Student: The target is a YdhG-like domain-containing protein from unclassified Candidatus Dadabacteria, possibly just one domain of it.

Target sequence: MTIDEYMAKVPAGRRGRVEEIMGRTRSWFPDARITIRYRIPTFVIGRNWVSVANQKGYVSVYTCSQEHIAPYIEKHPGIKHGTGCLNFRDRDEIDFGDLMEVVSRALTMKKA

Starting 64-residue minibinder: GEEEENEDGLSLRDRIENEFQERVIMTVSALEARFGLTEEQQNELYDIMMDRYRAVMDAVFALQ

Folding the sequences together gives this model.
Amino acid sequence: MTIDEYMAKVPAGRRGRVEEIMGRTRSWFPDARITIRYRIPTFVIGRNWVSVANQKGYVSVYTCSQEHIAPYIEKHPGIKHGTGCLNFRDRDEIDFGDLMEVVSRALTMKKA
Amino acid sequence: GEEEENEDGLSLRDRIENEFQERVIMTVSALEARFGLTEEQQNELYDIMMDRYRAVMDAVFALQ
């Protein structure tokens, strides 16, 4: 499955948001490799990764650790999240300045 | 019986599946960090875990 094939399956109402997150990530980290991992778009630098996915109910940004998402959650306590992911419902605005910190941590911090 | 959806239109099954998917991703990533899995091995392990979960959930919801 290619990135284009994945995007074609994203509902039209969600596609713009997934594309914007991916486009900003590509702009912030132009040397990151993009691939399909976990059946979803995943940016990779060395052994570091961040993934973006359409889910039922929201668009998710996945990282490997709560440490990466903690700065966003502290500034946006109402946002839904998992242990290492941010879950943006359709009604949630995305703060891309704060998201850049999450992506930067996910792609550049050493794994434990 | 299917349960009521939350305010976001997510059934209980939807919520559980989303949570399990994150757990599988984090587990595969942790295994890669420890054992040096290739990208193909990571995708294969992800598929195995997700296929097993879905089979279990199909069985559970068929018993409702």
């Amino acid at each position: 499955m290619t990135i284009d094939e994945y995007m074609a399956k994203v509902p039209a109402g969600r596609r713009g948001r997934v594309e914007e997150i991916m486009g900003r990530t590509r702009s912030w980290f132009p040397d990151a490799r993009i691939t399909i991992r976990y059946r979803i778009p995943t940016f990779v630098i060395g052994r570091n990764w961040v993934s973006v996915a359409n889910q039922k109910g929201y668009v998710s940004v996945y990282t490997c650790s709560q440490e990466h998402i903690a700065p966003y959650i502290e500034k946006h306590p109402g946002i839904k999240h998992g242990t290492g992911c941010l879950n943006f419902r359709d009604r949630d605005e995305i703060d891309f300045g704060d998201l850049m910190e999450v992506v930067s941590r996910a792609l550049t911090m050493k794994k434990a | 019986g299917e349960e009521e959806e939350n305010e976001d239109g997510l059934s209980l099954r939807d919520r559980i599946e989303n949570e399990f998917q994150e757990r599988v991703i984090m587990t595969v990533s942790a295994l890669e960090a420890r054992f040096g899995l290739t990208e193909e091995q990571q995708n294969e392990l992800y598929d195995i875990m997700m296929d097993r979960y879905r089979a279990v959930m199909d069985a559970v919801f068929a018993l409702q």

What is the site like?

Tutor: It spans strands and loops, with aromatic Y38, W49 and Y62, a stretch of backbone from G82 to C85, and basic residues including R33, R37, R39, K56 and R91. The binder faces it with two helices and a loop. All structures and mutation effects here are computed, not measured.

Student: Taking the starting binder as the current lead, is M26Q an upgrade?

Tutor: No, a predicted sidegrade. In the first helix, methionine packs against target C64, T83 and G84. Glutamine instead hydrogen-bonds to the target's T63 and T83 backbone, but binder E22 loses two backbone bonds, perhaps cancelling the gain.

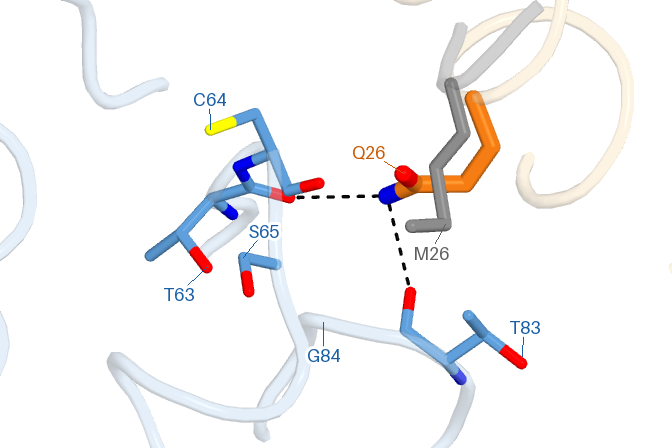
M26Q near target T63, C64, T83 and G84, with the old side chain gray, the new one orange and the target blue. The close-ups each come from a single predicted structure, whose polar contacts are dashed; the text counts only contacts that most of the models share.

Student: Is E7Y+E39T+N43E+D47V likely to hurt the interaction?

Tutor: Yes, it likely does. Binder E43 gains a salt bridge to target R39, but the other mutations remove bridges to target R91, R33, R37 and R39. Losing so much charge pairing may explain it.

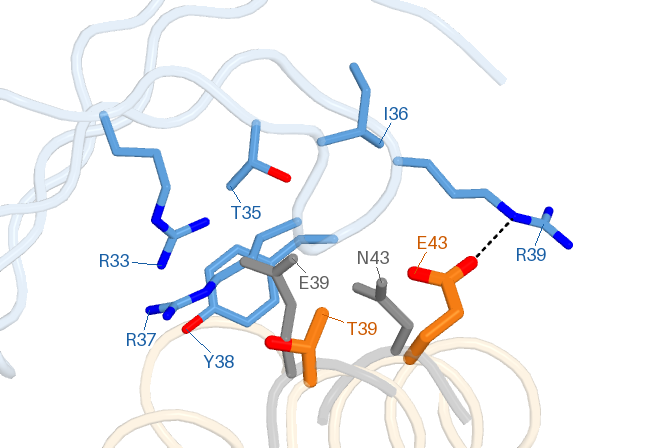
E39T and N43E near target R33, R37 and R39.

Student: In what direction, if any, would I25W move binding?

Tutor: Sharply downward, as modelled. Isoleucine nestles against target Y38, W49 and Y62. Tryptophan loses W49, and binder E22 loses bonds to the target's G84 and C85 backbone, suggesting the ring is too bulky.

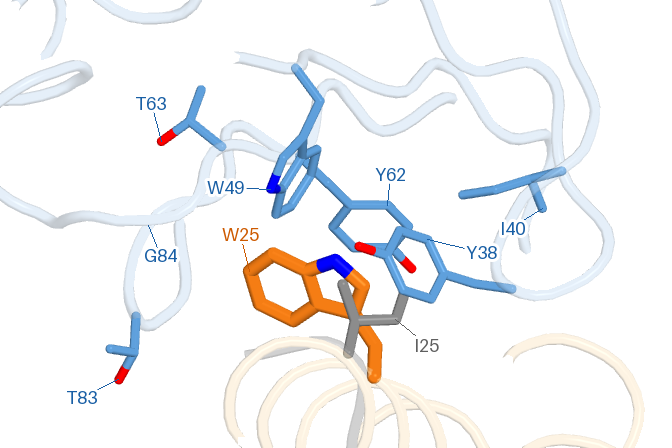
I25W among target Y38, W49 and Y62.

Student: Can V28Y+G36Y+N43W+D47E be regarded as beneficial?

Tutor: No, it is predicted to be very detrimental. Binder Y28 still packs on target Y38, Y36 finds no partner, and E47 keeps its salt bridge. W43 trades a hydrogen bond to the target's Y38 backbone for packing on R39. No single culprit is isolated.

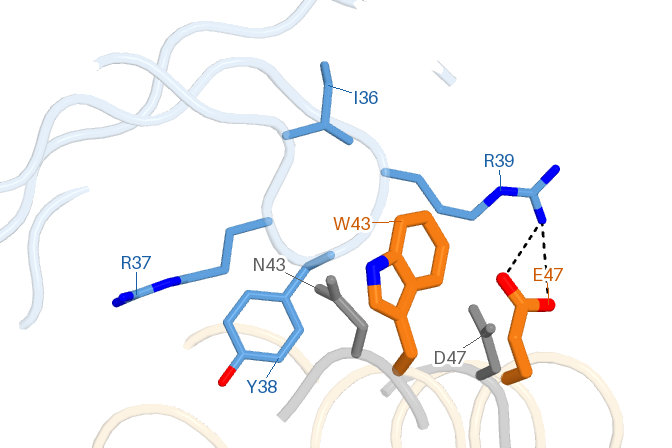
N43W and D47E near target Y38 and R39.

Student: Is E7D+E17Y+E32I+D47N an upgrade or a downgrade?

Tutor: A large predicted downgrade. Salt bridges to target R91, R47, K111 and R39 disappear, though binder N47 still hydrogen-bonds to the last. Position 17 makes no steady contact either way.

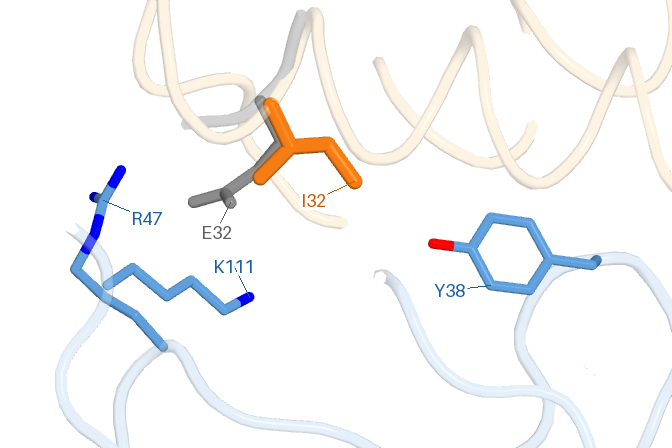
E32I near target Y38, R47 and K111.

Student: Is L10F+D14F+E22A+S29P an upgrade?

Tutor: No, a steep predicted downgrade, with no reliable bound arrangement to inspect. The original residues contact target K56, W49 and the G82 to C85 stretch. Alanine cannot make glutamate's side-chain hydrogen bonds, and proline may distort the first helix.

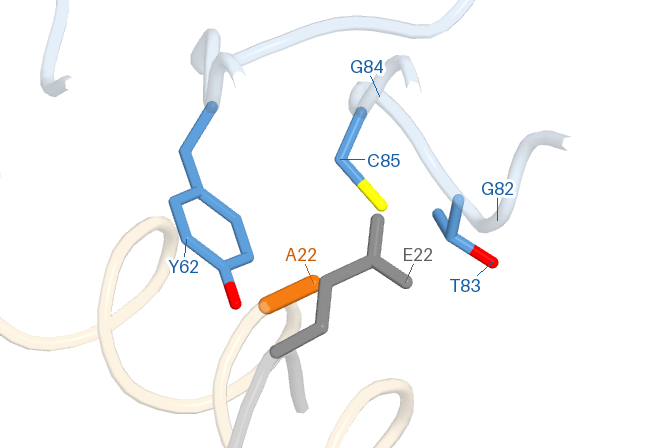
E22A near target Y62 and G82 to C85.

Student: Would E7R+E32R+Q42E+N43D hurt the interaction?

Tutor: No, it probably stays the same. Binder E42 and D43, in the second helix, gain salt bridges to target R37. However, binder R32 brings positive charge near that arginine, and R7 loses the bridge to target R91. These effects may balance.

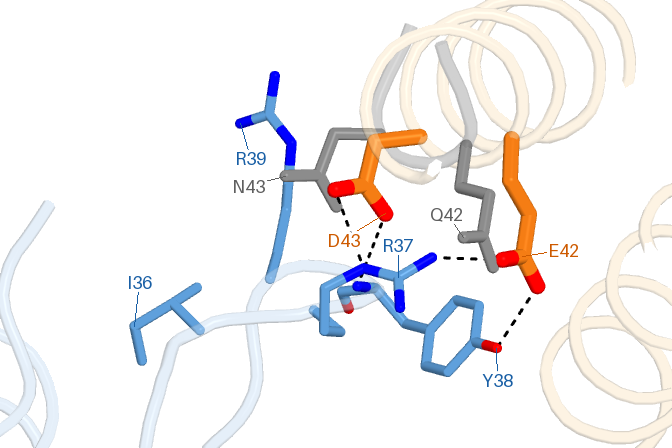
N43D and Q42E near target R37 and Y38.

Student: Which way would E7R+D8E+D14E+E22N move binding?

Tutor: It is expected to stay put, despite losing salt bridges to target R91 and K56, so those seem dispensable. Binder N22 makes fewer contacts than glutamate but still packs on target Y62 and bonds to the T83 backbone.

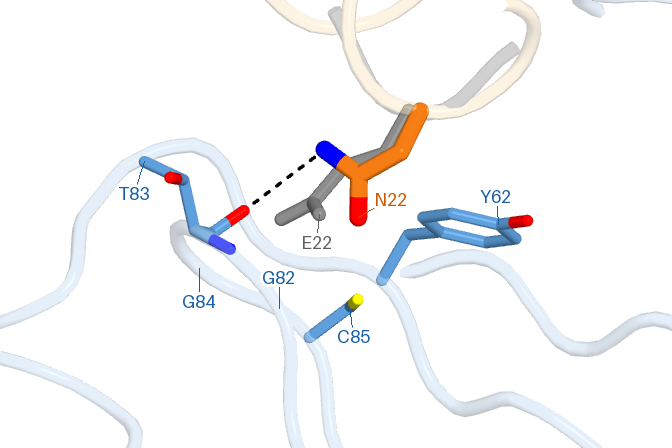
E22N near target Y62 and T83.

Student: Is Q21R+V28T+E32D+Y46F beneficial?

Tutor: Yes, in the predictions, and this mutant becomes the current lead with all four mutations. Binder R21 keeps the hydrogen bond to target Q55, while T28 and F46 still pack on target Y38. Binder D32 loses its salt bridges, and E22 gains packing on target T83. These contacts don't clearly explain the gain.

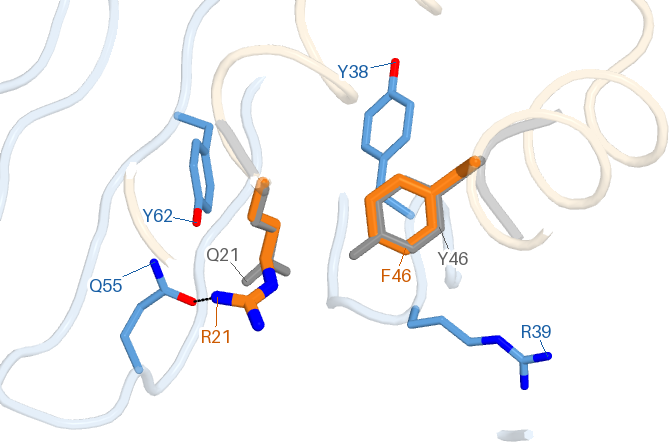
Y46F and Q21R near target Y38, R39 and Q55.

Student: Is E22L+S29M+A33V+N43D an upgrade or a downgrade?

Tutor: A major downgrade, computationally. Leucine packs on target Y62 but cannot hydrogen-bond to the T83 to C85 backbone, and methionine gives up serine's bonds to target W49 and K111. Nonpolar packing may be a poor substitute here.

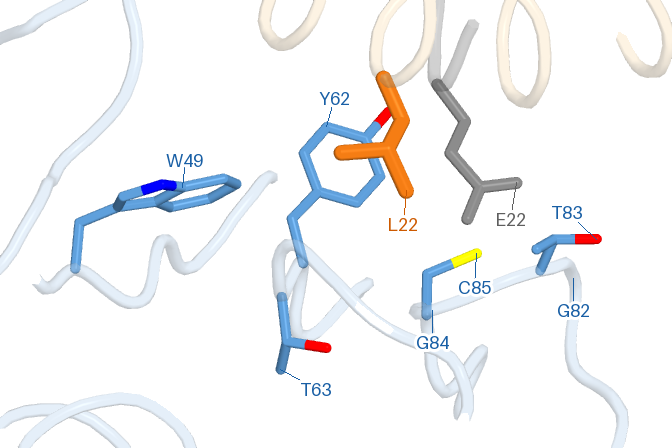
E22L near target Y62 and T83 to C85.

Student: Is R21I+E22S+Q42R+F46Y an upgrade?

Tutor: No, a predicted downgrade. Binder I21 loses the bond to target Q55, and S22 seems too short to bond to the target loop. Binder R42 puts like charge beside target R37, which loses its bridge to binder E39.

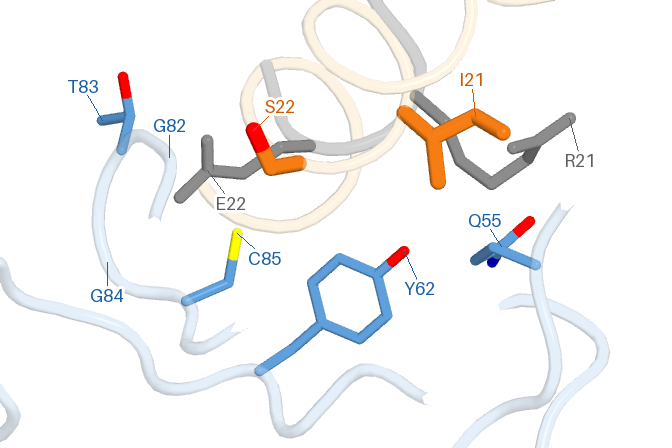
E22S and R21I near target Q55, Y62 and C85.

Student: Is E5Q likely to do harm?

Tutor: No, binding probably doesn't change. Neither residue at this loop position steadily touches the target.

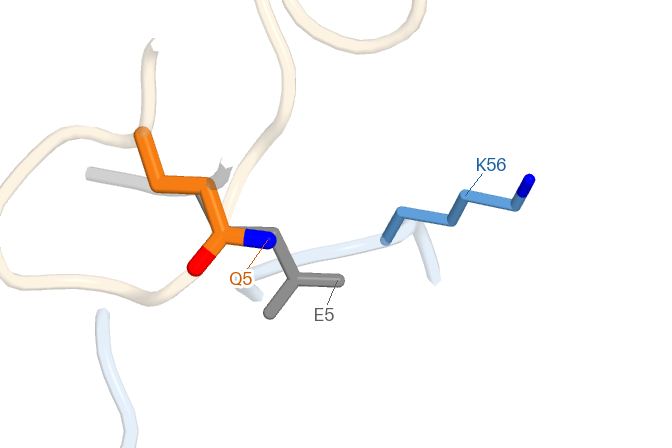
E5Q, shown with target K56.

Student: Where would E39Q move binding?

Tutor: Nowhere, by prediction. Glutamine forfeits the salt bridges to target R33 and R37 but hydrogen-bonds to T35 and R37, which apparently suffices.

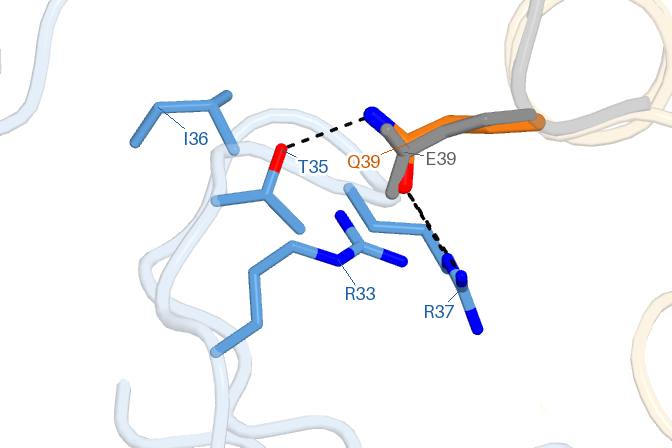
E39Q near target R33, T35 and R37.

Student: Can E22Y+D32H+Q42Y+D47Y be considered beneficial?

Tutor: No, it is modelled as strongly detrimental. Binder Y22 bonds to the target's T63 and G84 backbone but no longer to T83 or C85. Binder H32 loses the bond to target R47, and Y47 the bridge to target R39. The added rings evidently don't compensate.

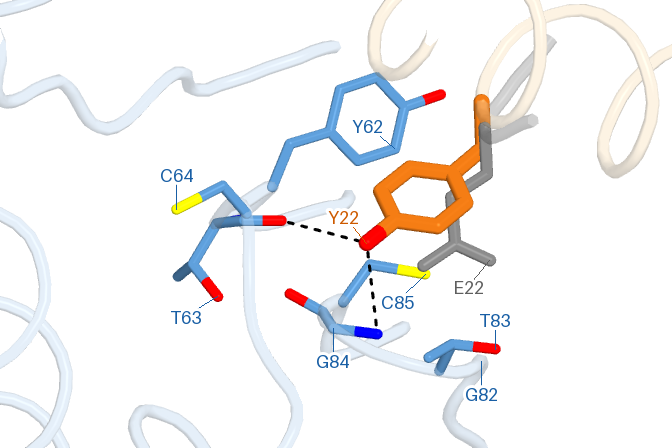
E22Y near target Y62, T63 and G84.

Student: Is E22I+I25R+M26I+E39Y an upgrade or a downgrade?

Tutor: A severe predicted downgrade, with no dependable placement of the binder. Plausibly, arginine suits the aromatic patch around target W49 poorly, while isoleucine at 22 cannot satisfy the target's backbone.

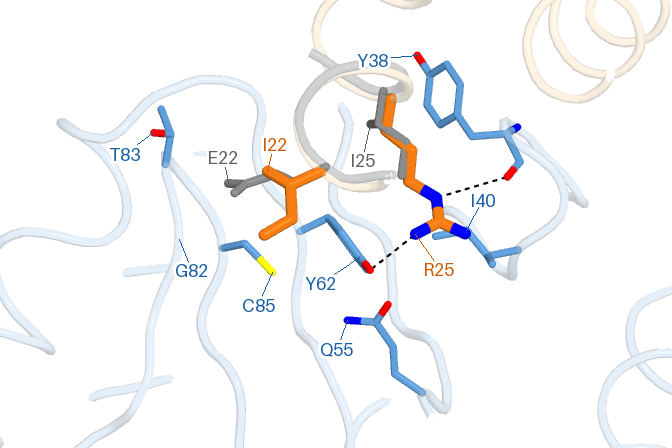
E22I and I25R near target Y38, Y62 and T83.

Student: Is S29A+A33S+N43D+D47E an upgrade?

Tutor: No, a computed downgrade. Binder A29 still packs on target W49 but lacks the hydrogen-bonding hydroxyl, and D43 loses the bond to the target's Y38 backbone. Either could matter. Binder S33 barely makes contact, and E47 keeps its bridge.

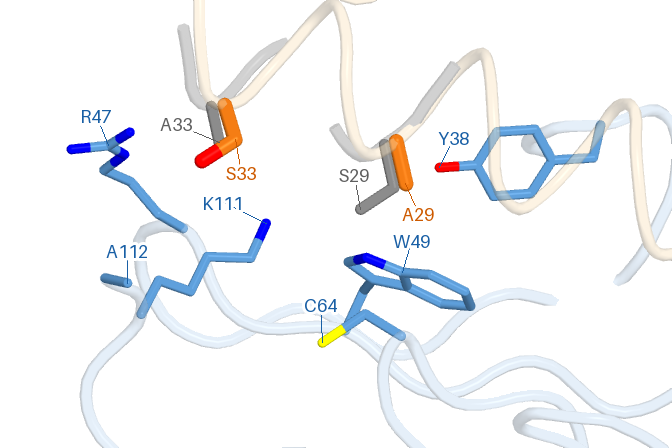
S29A and A33S near target R47, W49 and K111.

Student: Is E39D likely to hurt?

Tutor: No, it is predicted to help, and it joins the current lead. Aspartate keeps the bridges to target R33 and R37 and the bond to T35, and adds packing on R37. Binder N43 gains contacts with target I36, R37 and the R39 backbone. The shorter side chain may let the second helix settle closer.

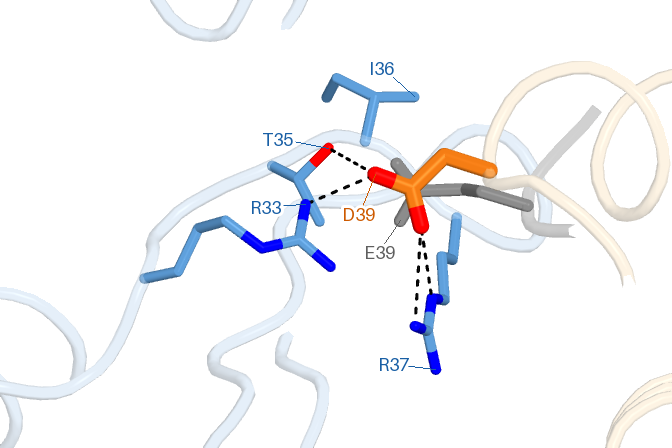
E39D near target R33, T35 and R37.

Student: In what direction would E7H+I25V+E44L+D47F move binding?

Tutor: Downward, in the predictions. Valine still touches target Y38, W49 and Y62, though it may fill the space less well. Binder H7 and F47 lose bridges to target R91 and R39, and L44 has no steady partner.

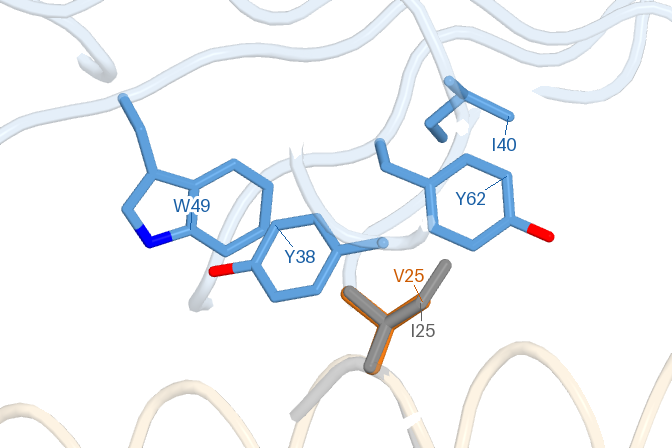
I25V among target Y38, W49 and Y62.

Student: Is D14E beneficial?

Tutor: No, it is predicted to be inconsequential. The longer acid loses the bridge to target K56 and only grazes it, again suggesting that pairing matters little.

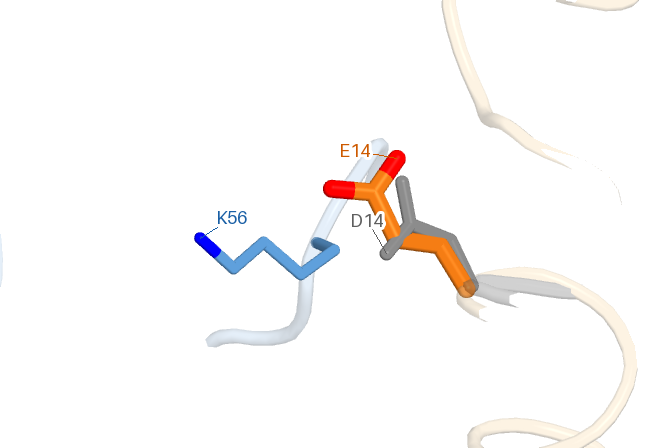
D14E beside target K56.

Student: Which design comes out best?

Tutor: The one carrying Q21R+V28T+E32D+E39D+Y46F, predicted to be far better than the start, with a confidently modelled interface.

Its sequence: GEEEENEDGLSLRDRIENEFRERVIMTTSALDARFGLTDEQQNELFDIMMDRYRAVMDAVFALQ

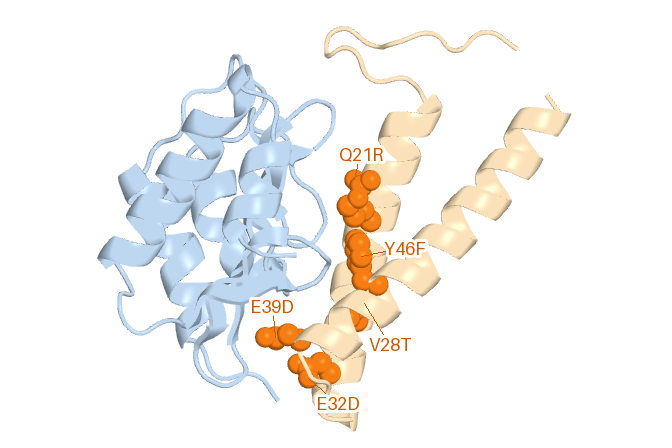
The final complex, with the target pale blue, the binder pale orange and side chains that differ from the start as orange spheres.

Student: So what does this target want?

Tutor: On the first helix, the predictions favor isoleucine at 25 against target Y38, W49 and Y62, and avoiding tryptophan's bulk there. They favor glutamate at 22 for bonding to the target's T83 to C85 backbone, with asparagine tolerated, and serine at 29 beside target W49. On the second helix, they favor aspartate at 39 facing target R33 and R37, asparagine at 43 along the target backbone, phenylalanine at 46 against target Y38, and aspartate at 47 facing target R39.

The bridges to target K56 and R91 look optional. Mutants with nonpolar residues at 22 or 47, or without serine at 29, fare worse, though each carries other mutations too, so those cautions are less certain than the single-mutation lessons at 25 and 39.